The target is subunit C (atpC) of the A-type ATP synthase from Archaeoglobus fulgidus. The site is a mostly helical surface where charged side chains lie beside hydrophobic patches, and the binder is a nanobody.

Target sequence: MITMIYKGNRAAWAYIVARTKVMKSRLLKPEDFRKLLNMEFDEIVRYIGETEYKKEIDELGYKFTGPRLLDHALYANLARTYRKLIEVSFGASKFLIMKYLEKWDVWNIINIIRGKMANVQPEVVDDILVPAGERDMDFWKTLLVKDIEEIVKSFEGTPYYEPLSKIGSEDMSKIEDGLYKVYYRELLKLNPSDFAMKLFLDFIKMEIDIRNVKTLLRLKAEDATPDEIMECTIPGGYELTEEELRKLAAMPIDEMIKALEGYWFWNDVQIEGKEVAAVEIEFDKVWIKTISKRASNYPLSILPVLQYIVLKKVEVDNLRVLGWGKYYGLPSEEIERQMVIL

Starting nanobody: QVQLQESGGGLVQAGGSLRLSCTTSGLTERTYVFSWFRQAPGEEREFVGVINPEGGRTYYADSVKGRFTISRDNAKNTFYLQMNSLKTEDTAVYYCAAKHVYRWFTSPGEVSYWGQGTQVTVSS

In silico complex, binder last:
Amino acid sequence: MITMIYKGNRAAWAYIVARTKVMKSRLLKPEDFRKLLNMEFDEIVRYIGETEYKKEIDELGYKFTGPRLLDHALYANLARTYRKLIEVSFGASKFLIMKYLEKWDVWNIINIIRGKMANVQPEVVDDILVPAGERDMDFWKTLLVKDIEEIVKSFEGTPYYEPLSKIGSEDMSKIEDGLYKVYYRELLKLNPSDFAMKLFLDFIKMEIDIRNVKTLLRLKAEDATPDEIMECTIPGGYELTEEELRKLAAMPIDEMIKALEGYWFWNDVQIEGKEVAAVEIEFDKVWIKTISKRASNYPLSILPVLQYIVLKKVEVDNLRVLGWGKYYGLPSEEIERQMVIL
Amino acid sequence: QVQLQESGGGLVQAGGSLRLSCTTSGLTERTYVFSWFRQAPGEEREFVGVINPEGGRTYYADSVKGRFTISRDNAKNTFYLQMNSLKTEDTAVYYCAAKHVYRWFTSPGEVSYWGQGTQVTVSS
Repeated sequence: MITMIYKGNRAAWAYIVARTKVMKSRLLKPEDFRKLLNMEFDEIVRYIGETEYKKEIDELGYKFTGPRLLDHALYANLARTYRKLIEVSFGASKFLIMKYLEKWDVWNIINIIRGKMANVQPEVVDDILVPAGERDMDFWKTLLVKDIEEIVKSFEGTPYYEPLSKIGSEDMSKIEDGLYKVYYRELLKLNPSDFAMKLFLDFIKMEIDIRNVKTLLRLKAEDATPDEIMECTIPGGYELTEEELRKLAAMPIDEMIKALEGYWFWNDVQIEGKEVAAVEIEFDKVWIKTISKRASNYPLSILPVLQYIVLKKVEVDNLRVLGWGKYYGLPSEEIERQMVIL
Repeated sequence: QVQLQESGGGLVQAGGSLRLSCTTSGLTERTYVFSWFRQAPGEEREFVGVINPEGGRTYYADSVKGRFTISRDNAKNTFYLQMNSLKTEDTAVYYCAAKHVYRWFTSPGEVSYWGQGTQVTVSS
């Protein structure tokens, strides 16, 4: 009886959802971003220093300046926030949060390896590491001083070894795709044993659909072959099954776009023109609207927590685009074009 | 494998012009943002300018705005940096950079591919 709280009953979720609502209330709002778009870089850092990011800005401000201060503070805050979610969670919620956040191990692996290949100094790569997954920061800092062969060996006995073992024989973009395929494959092995797990797995499958429709549209715009497209997609979508993707990939682009109108993610989406970044942002907005609606429909579940995890990442991404864009001197309208306003 | 190769560097007198080329190979996608960076001795790499994947929008650092122009030739898989009215302060190693497009205004640490660099020296 006492252990029944792990089965996704209403009481088991009430605590973590309540904690998540408080954290969500501290997210920056659209009007905050409208103010920030009118600021210069130094003003932006000062503004952010009076928000949830104050702790990181104050602590790192003696060591870093400029856009490096902002990047390090944003990613440190992201990691602290995600670790706090894990810390205050228990049972099924803790397990699912930890499994979902394991994608940050993939992020760290990719950026460390890219840095090595490009001879980027380890301290610059350190600015963007997020120790929110399975491995802690000490592990990642150890990898920063290893060569690529030693890094690959560090993942022997894990599912991530297989794509990493192909470094040198395959293009780096295929290695990166392989790492994310492993991440999603391992998540999809979870058994839909109760309603809470079903909500989680449906969320994952819908996230895969969003990723795959962006890949499909991008690669069709590049005149990629159907085989090339299928190689870059992730198996296990909600409606975009491998069979559906294969059919769509074989169509001329105009016919394919018309066929896409029948899927869950198609809701007045504007994809006119050839600007791939704008199309991808449109589907990110669709994803945010969808996860928000589903979280509202299942308010005592994992969905409000997953919604927050996604929204916090989007906020950090928006702030990074804003800060680097202003620092580089780009016009505000181009910066805004690259943002996902919630 | 994706490779970026710069060419066209050299010695030029102040007030002169130079055109750098960045030839790409192994790119099968038109979804990369291309940028030029430069690095003077003892300094960090500095943003020079960027062109979007479709080629219709370009943006430049204030220090080069109005003097430098980025363009592309998709048929040749080549991107250009036209540098006019060169100053001694423009002396640097110039790097071509590519980043997979999606929120493409991020740190140099997130650049997907770098070229090897080409030296530009502007004499007075």

All structures and binding effects here are computed, not measured. Residues are numbered sequentially along each chain, without an antibody numbering scheme. Mutations are always in the binder, and each design is compared with the reference, the best design so far.

## Methionine at 103

What does R103M do to the starting nanobody? It ranks far lower. In CDR3, Arg103 hydrogen-bonds to the backbone of target Asp317 and rests against Val321. Methionine keeps much of the length but lacks the charge and hydrogen-bond donors, which may matter in this version of the loop. The mutant cannot be placed reliably on the target.

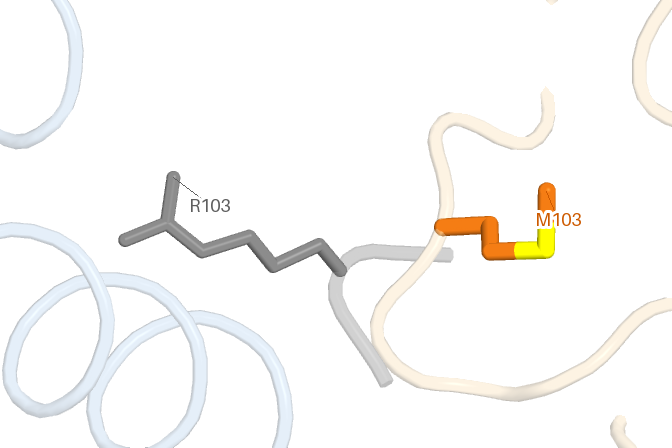
R103M with the old binder overlaid on the new pose, old side chain gray and new orange; target residues, elsewhere blue, are too distant to appear. Throughout, dashed lines are the polar contacts of just the one model drawn; the text goes by what most predictions agree on, which may be fewer bonds.

## Positions 110 and 113

How does E110V+Y113R fare? The pair is predicted to destabilize the complex greatly. Binder Glu110 forms a salt bridge with target Arg320, while Tyr113 only grazes the target. Losing the bridge is a plausible cause, but neither mutation is tested alone and no dependable bound structure emerges.

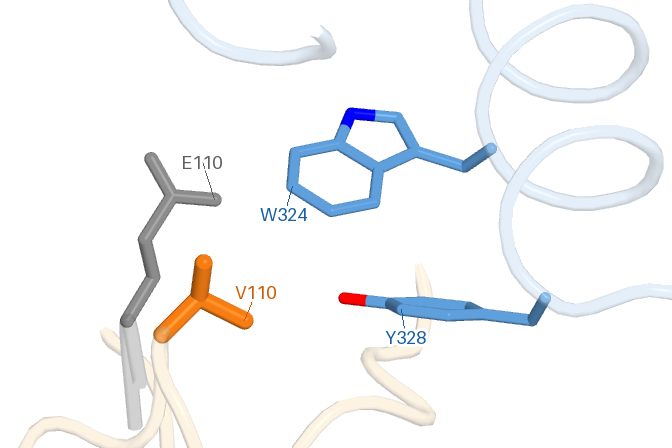
E110V near target Trp324 and Tyr328, with the old binder overlaid on the new pose.

## Positions 54 and 111

What about E54S+V111Y? This design ranks higher and becomes the reference. In CDR2, Glu54 sits close to another negative charge, target Glu275, and a small, neutral serine probably relieves that repulsion. Tyr111 just brushes target Arg114, where valine has no steady contact. Binder Arg103 also gains a salt bridge to target Asp317. The share owed to each mutation is unknown.

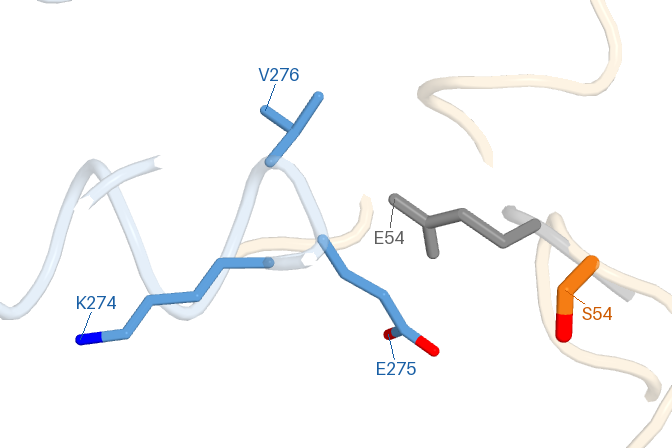
E54S beside target Lys274, Glu275 and Val276.

## Positions 103 and 105

Where does R103S+F105M land? Far below the reference. Arg103 now binds target Asp317, Asn318 and Gln338 through polar contacts, and Phe105 lies against a largely hydrophobic patch that includes target Val321, Tyr328 and Leu330. Serine is too short to copy the arginine, and methionine replaces a rigid ring with a flexible chain. With no trustworthy pose, the two effects cannot be separated.

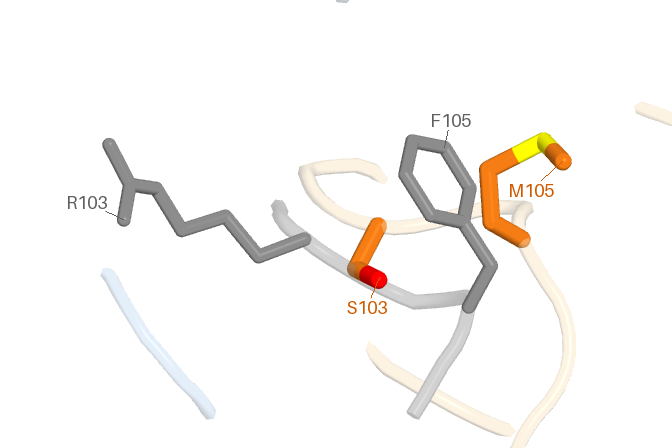
R103S+F105M, with the old binder overlaid on the new pose and no target residue near enough to draw.

## Positions 102 and 109

What follows from Y102H+G109F? The design ranks lower. Binder Tyr102 hydrogen-bonds to target Asp284 and leans on Glu280 and Ile281, whereas the shorter histidine engages only Glu280. Phe109 adds hydrophobic contact with target Val120, Val124, Val125 and Ile128, on a surface that glycine scarcely reaches. One reading is that losing the tyrosine outweighs this extra packing.

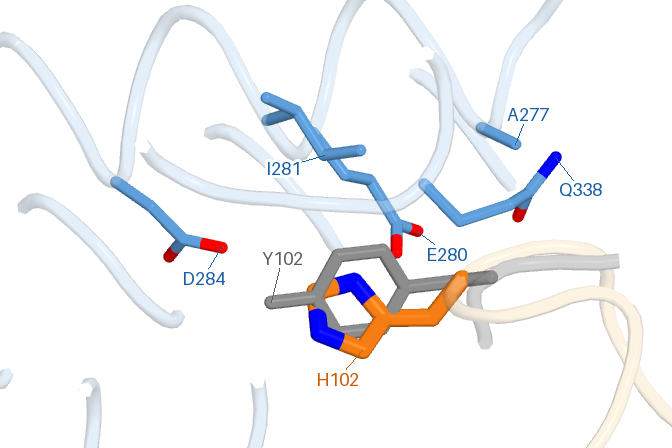
Y102H among target Glu280, Ile281 and Asp284.

## Positions 101 and 105

Does V101I+F105V move the ranking? Hardly at all, so the reference stays. Ile101 loses the close contact that valine makes with target Val276 and Ala277. Val105 keeps target Val321 but trades the ring's other partners for Arg320 and Trp324. New contacts from the binder's framework may offset the losses.

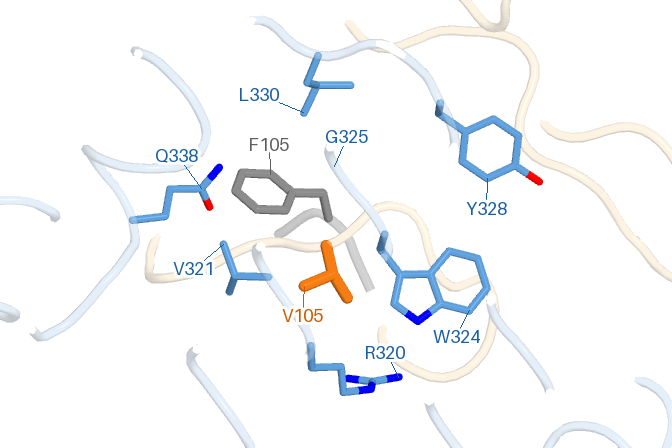
F105V with target Arg320, Val321, Trp324, Tyr328 and Leu330.

## Positions 105 and 109

How does F105I+G109W compare? It is predicted to stabilize the complex greatly, and both mutations carry forward. Ile105 retains target Val321, Leu330 and Gln338, adds Trp324, Glu334 and Ile335, and hydrogen-bonds to Gln338 through its backbone. Trp109 lays a broad ring against target Val120 and Val124, where glycine has no side chain to offer. Either mutation, or both, could help by burying hydrophobic surface.

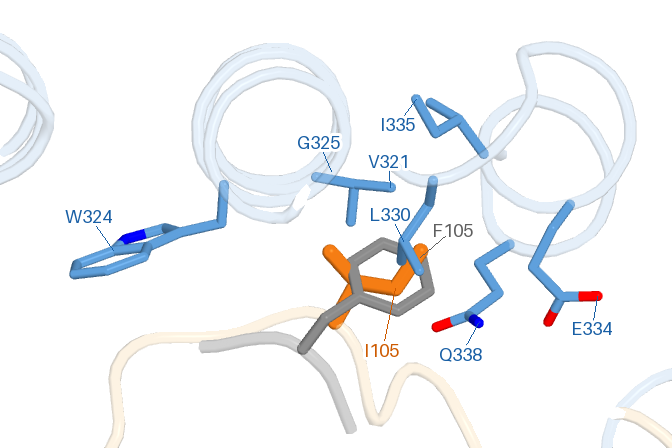
F105I among target Val321, Trp324, Leu330, Ile335 and Gln338.

## Leucine at 103

What happens with R103L? It ranks far lower, and its placement on the target is uncertain. Leucine can reproduce neither the salt bridge from Arg103 to target Asp317 nor the hydrogen bond to Asn318. As with methionine, a purely hydrophobic side chain seems a poor match for these polar neighbors.

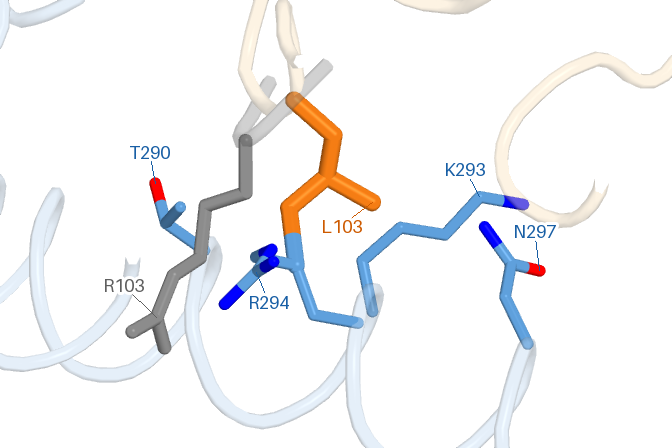
R103L near target Thr290, Lys293, Arg294 and Asn297, with the old binder overlaid on the new pose.

## Arginine at 107

And S107R? The prediction is a large destabilization. Binder Ser107 tucks against target Trp324, and a long, charged arginine may be hard to accommodate there. That remains an inference, since the mutant yields no reliable structure to inspect.

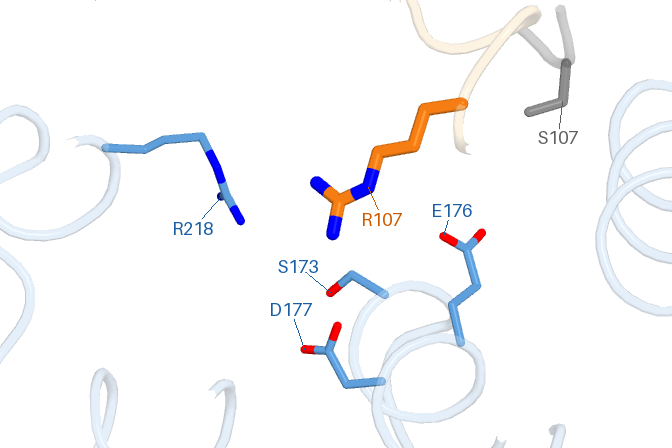
S107R near target Ser173, Glu176, Asp177 and Arg218, with the old binder overlaid on the new pose.

## Glutamate at 105

What is the effect of I105E? This design falls far down the ranking and finds no convincing pose. Ile105 sits among target Val321, Trp324, Leu330 and Ile335, with Glu334 alongside. A glutamate there would have to shed water and approach a like charge, which probably explains the penalty.

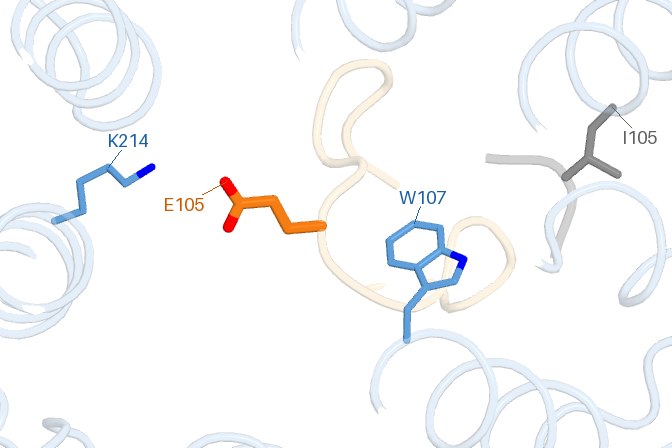
I105E near target Trp107 and Lys214, with the old binder overlaid on the new pose.

## Positions 102 and 107

How does Y102H+S107W turn out? It ranks much lower than the reference. His102 again hydrogen-bonds to target Glu280 in place of Asp284. The binder's new Trp107 keeps target Trp324 and reaches Arg68, Val124 and Ile128, but polar links elsewhere disappear, including the salt bridge from binder Arg57 to target Glu275. The added bulk may shift how the nanobody sits, though the histidine could share the blame.

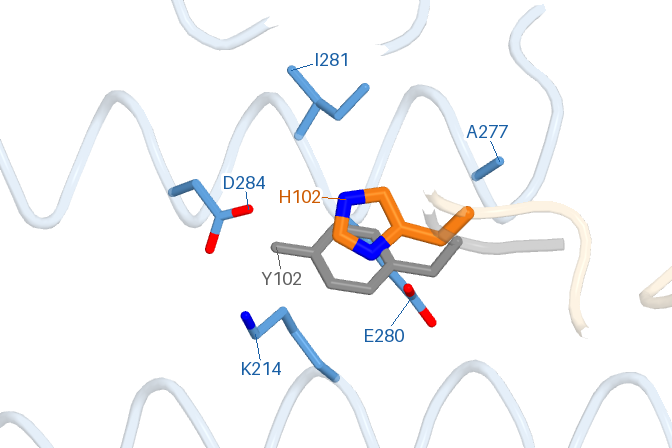
Y102H beside target Ala277, Glu280, Ile281 and Asp284.

## Positions 100 and 112

What does H100Y+S112D bring? A higher rank, making it the new reference. Tyr100 keeps the histidine's contact with target Arg218 and extends to hydrogen-bond with Glu280. Asp112 turns the serine's faint contact with target Arg114 into a salt bridge. Binder Trp109 also spreads onto target Val125 and Ile128. Both new side chains find complementary partners, so either may contribute.

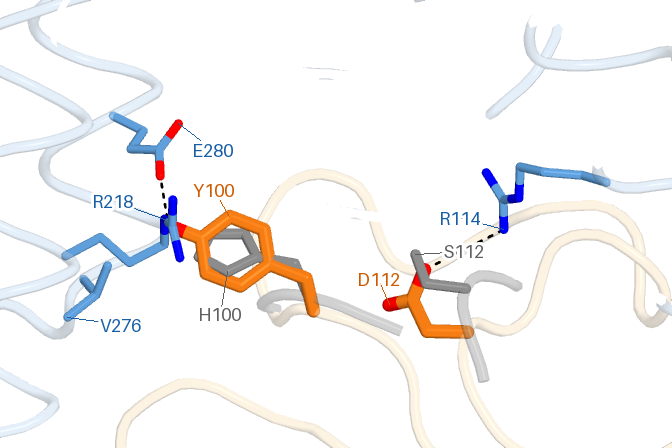
H100Y+S112D with target Arg114, Arg218, Val276 and Glu280.

## Positions 30 and 103

Where does R30Y+R103S rank? About level with the reference, which is retained. In CDR1, Tyr30 gives up the arginine's salt bridge to target Asp223 and its hydrogen bond to the Ala221 backbone. Ser103 loses the bridge to target Asp317, making a backbone hydrogen bond to Gln338 instead.

These contacts do not explain why the cost is so small when the earlier design with R103S drops so far. Perhaps the mutations adopted since then make the interface less dependent on Arg103, or perhaps the accompanying mutation makes the difference.

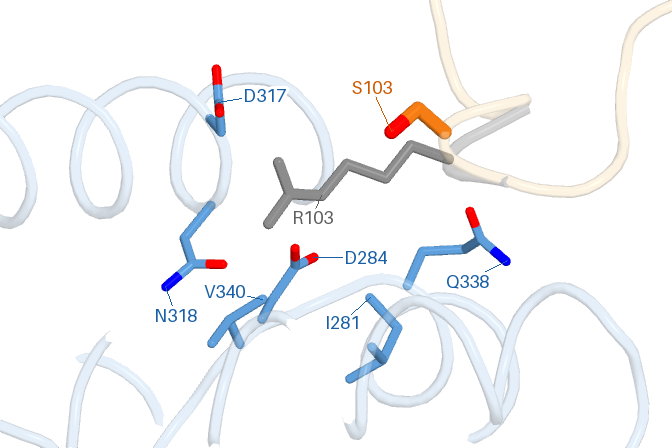
R103S with target Asp317, Asn318 and Gln338.

## Tryptophan at 106

What does T106W change? Predicted stability is essentially the same, and the mutation is not kept. Thr106 hydrogen-bonds to target Arg320, while tryptophan rests against that arginine and the target's Trp107. The backbone bond to target Tyr328 survives, so this looks like an even exchange of polar contact for packing.

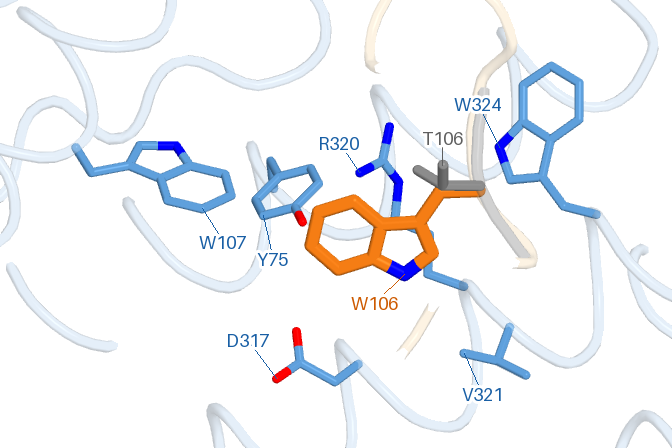
T106W beside target Trp107, Arg320 and Trp324.

## What this target wants

The best design is E54S+H100Y+F105I+G109W+V111Y+S112D. It ranks far higher than the start, and its interface is predicted with confidence.

Final nanobody: QVQLQESGGGLVQAGGSLRLSCTTSGLTERTYVFSWFRQAPGEEREFVGVINPSGGRTYYADSVKGRFTISRDNAKNTFYLQMNSLKTEDTAVYYCAAKYVYRWITSPWEYDYWGQGTQVTVSS

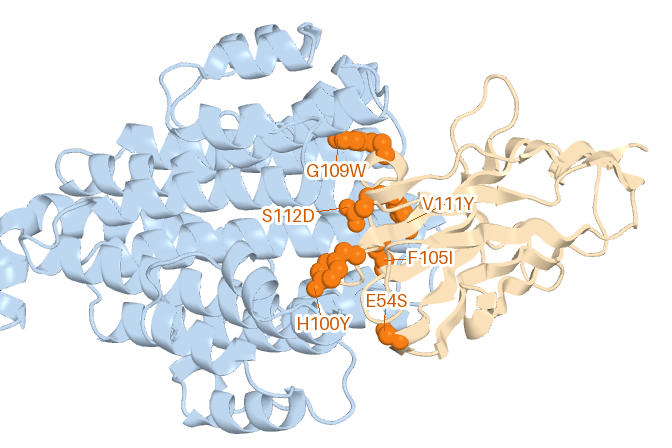
The whole final complex, target pale blue and binder pale orange, with side chains that differ from the start as orange spheres.

The predictions favor an interface carried mainly by CDR3, with two hydrophobic anchors: Ile105 among target Val321, Trp324, Leu330 and Ile335, and Trp109 across target Val120, Val124, Val125 and Ile128. Around them, they favor matched polar partners. Binder Tyr100 and Tyr102 hydrogen-bond to target Glu280 and Asp284, binder Glu110 and Asp112 pair with target Arg320 and Arg114, and a neutral Ser54 faces target Glu275. Most of these preferences come from paired mutations, so their individual weights are uncertain.

At binder position 103, arginine facing target Asp317 is the safest choice, although serine is tolerated in one design. At 107, the predictions favor the small serine. They argue against methionine or leucine at 103, a negative charge at 105 and bulk at 107, and more tentatively against histidine at 102 or losing the acid at 110.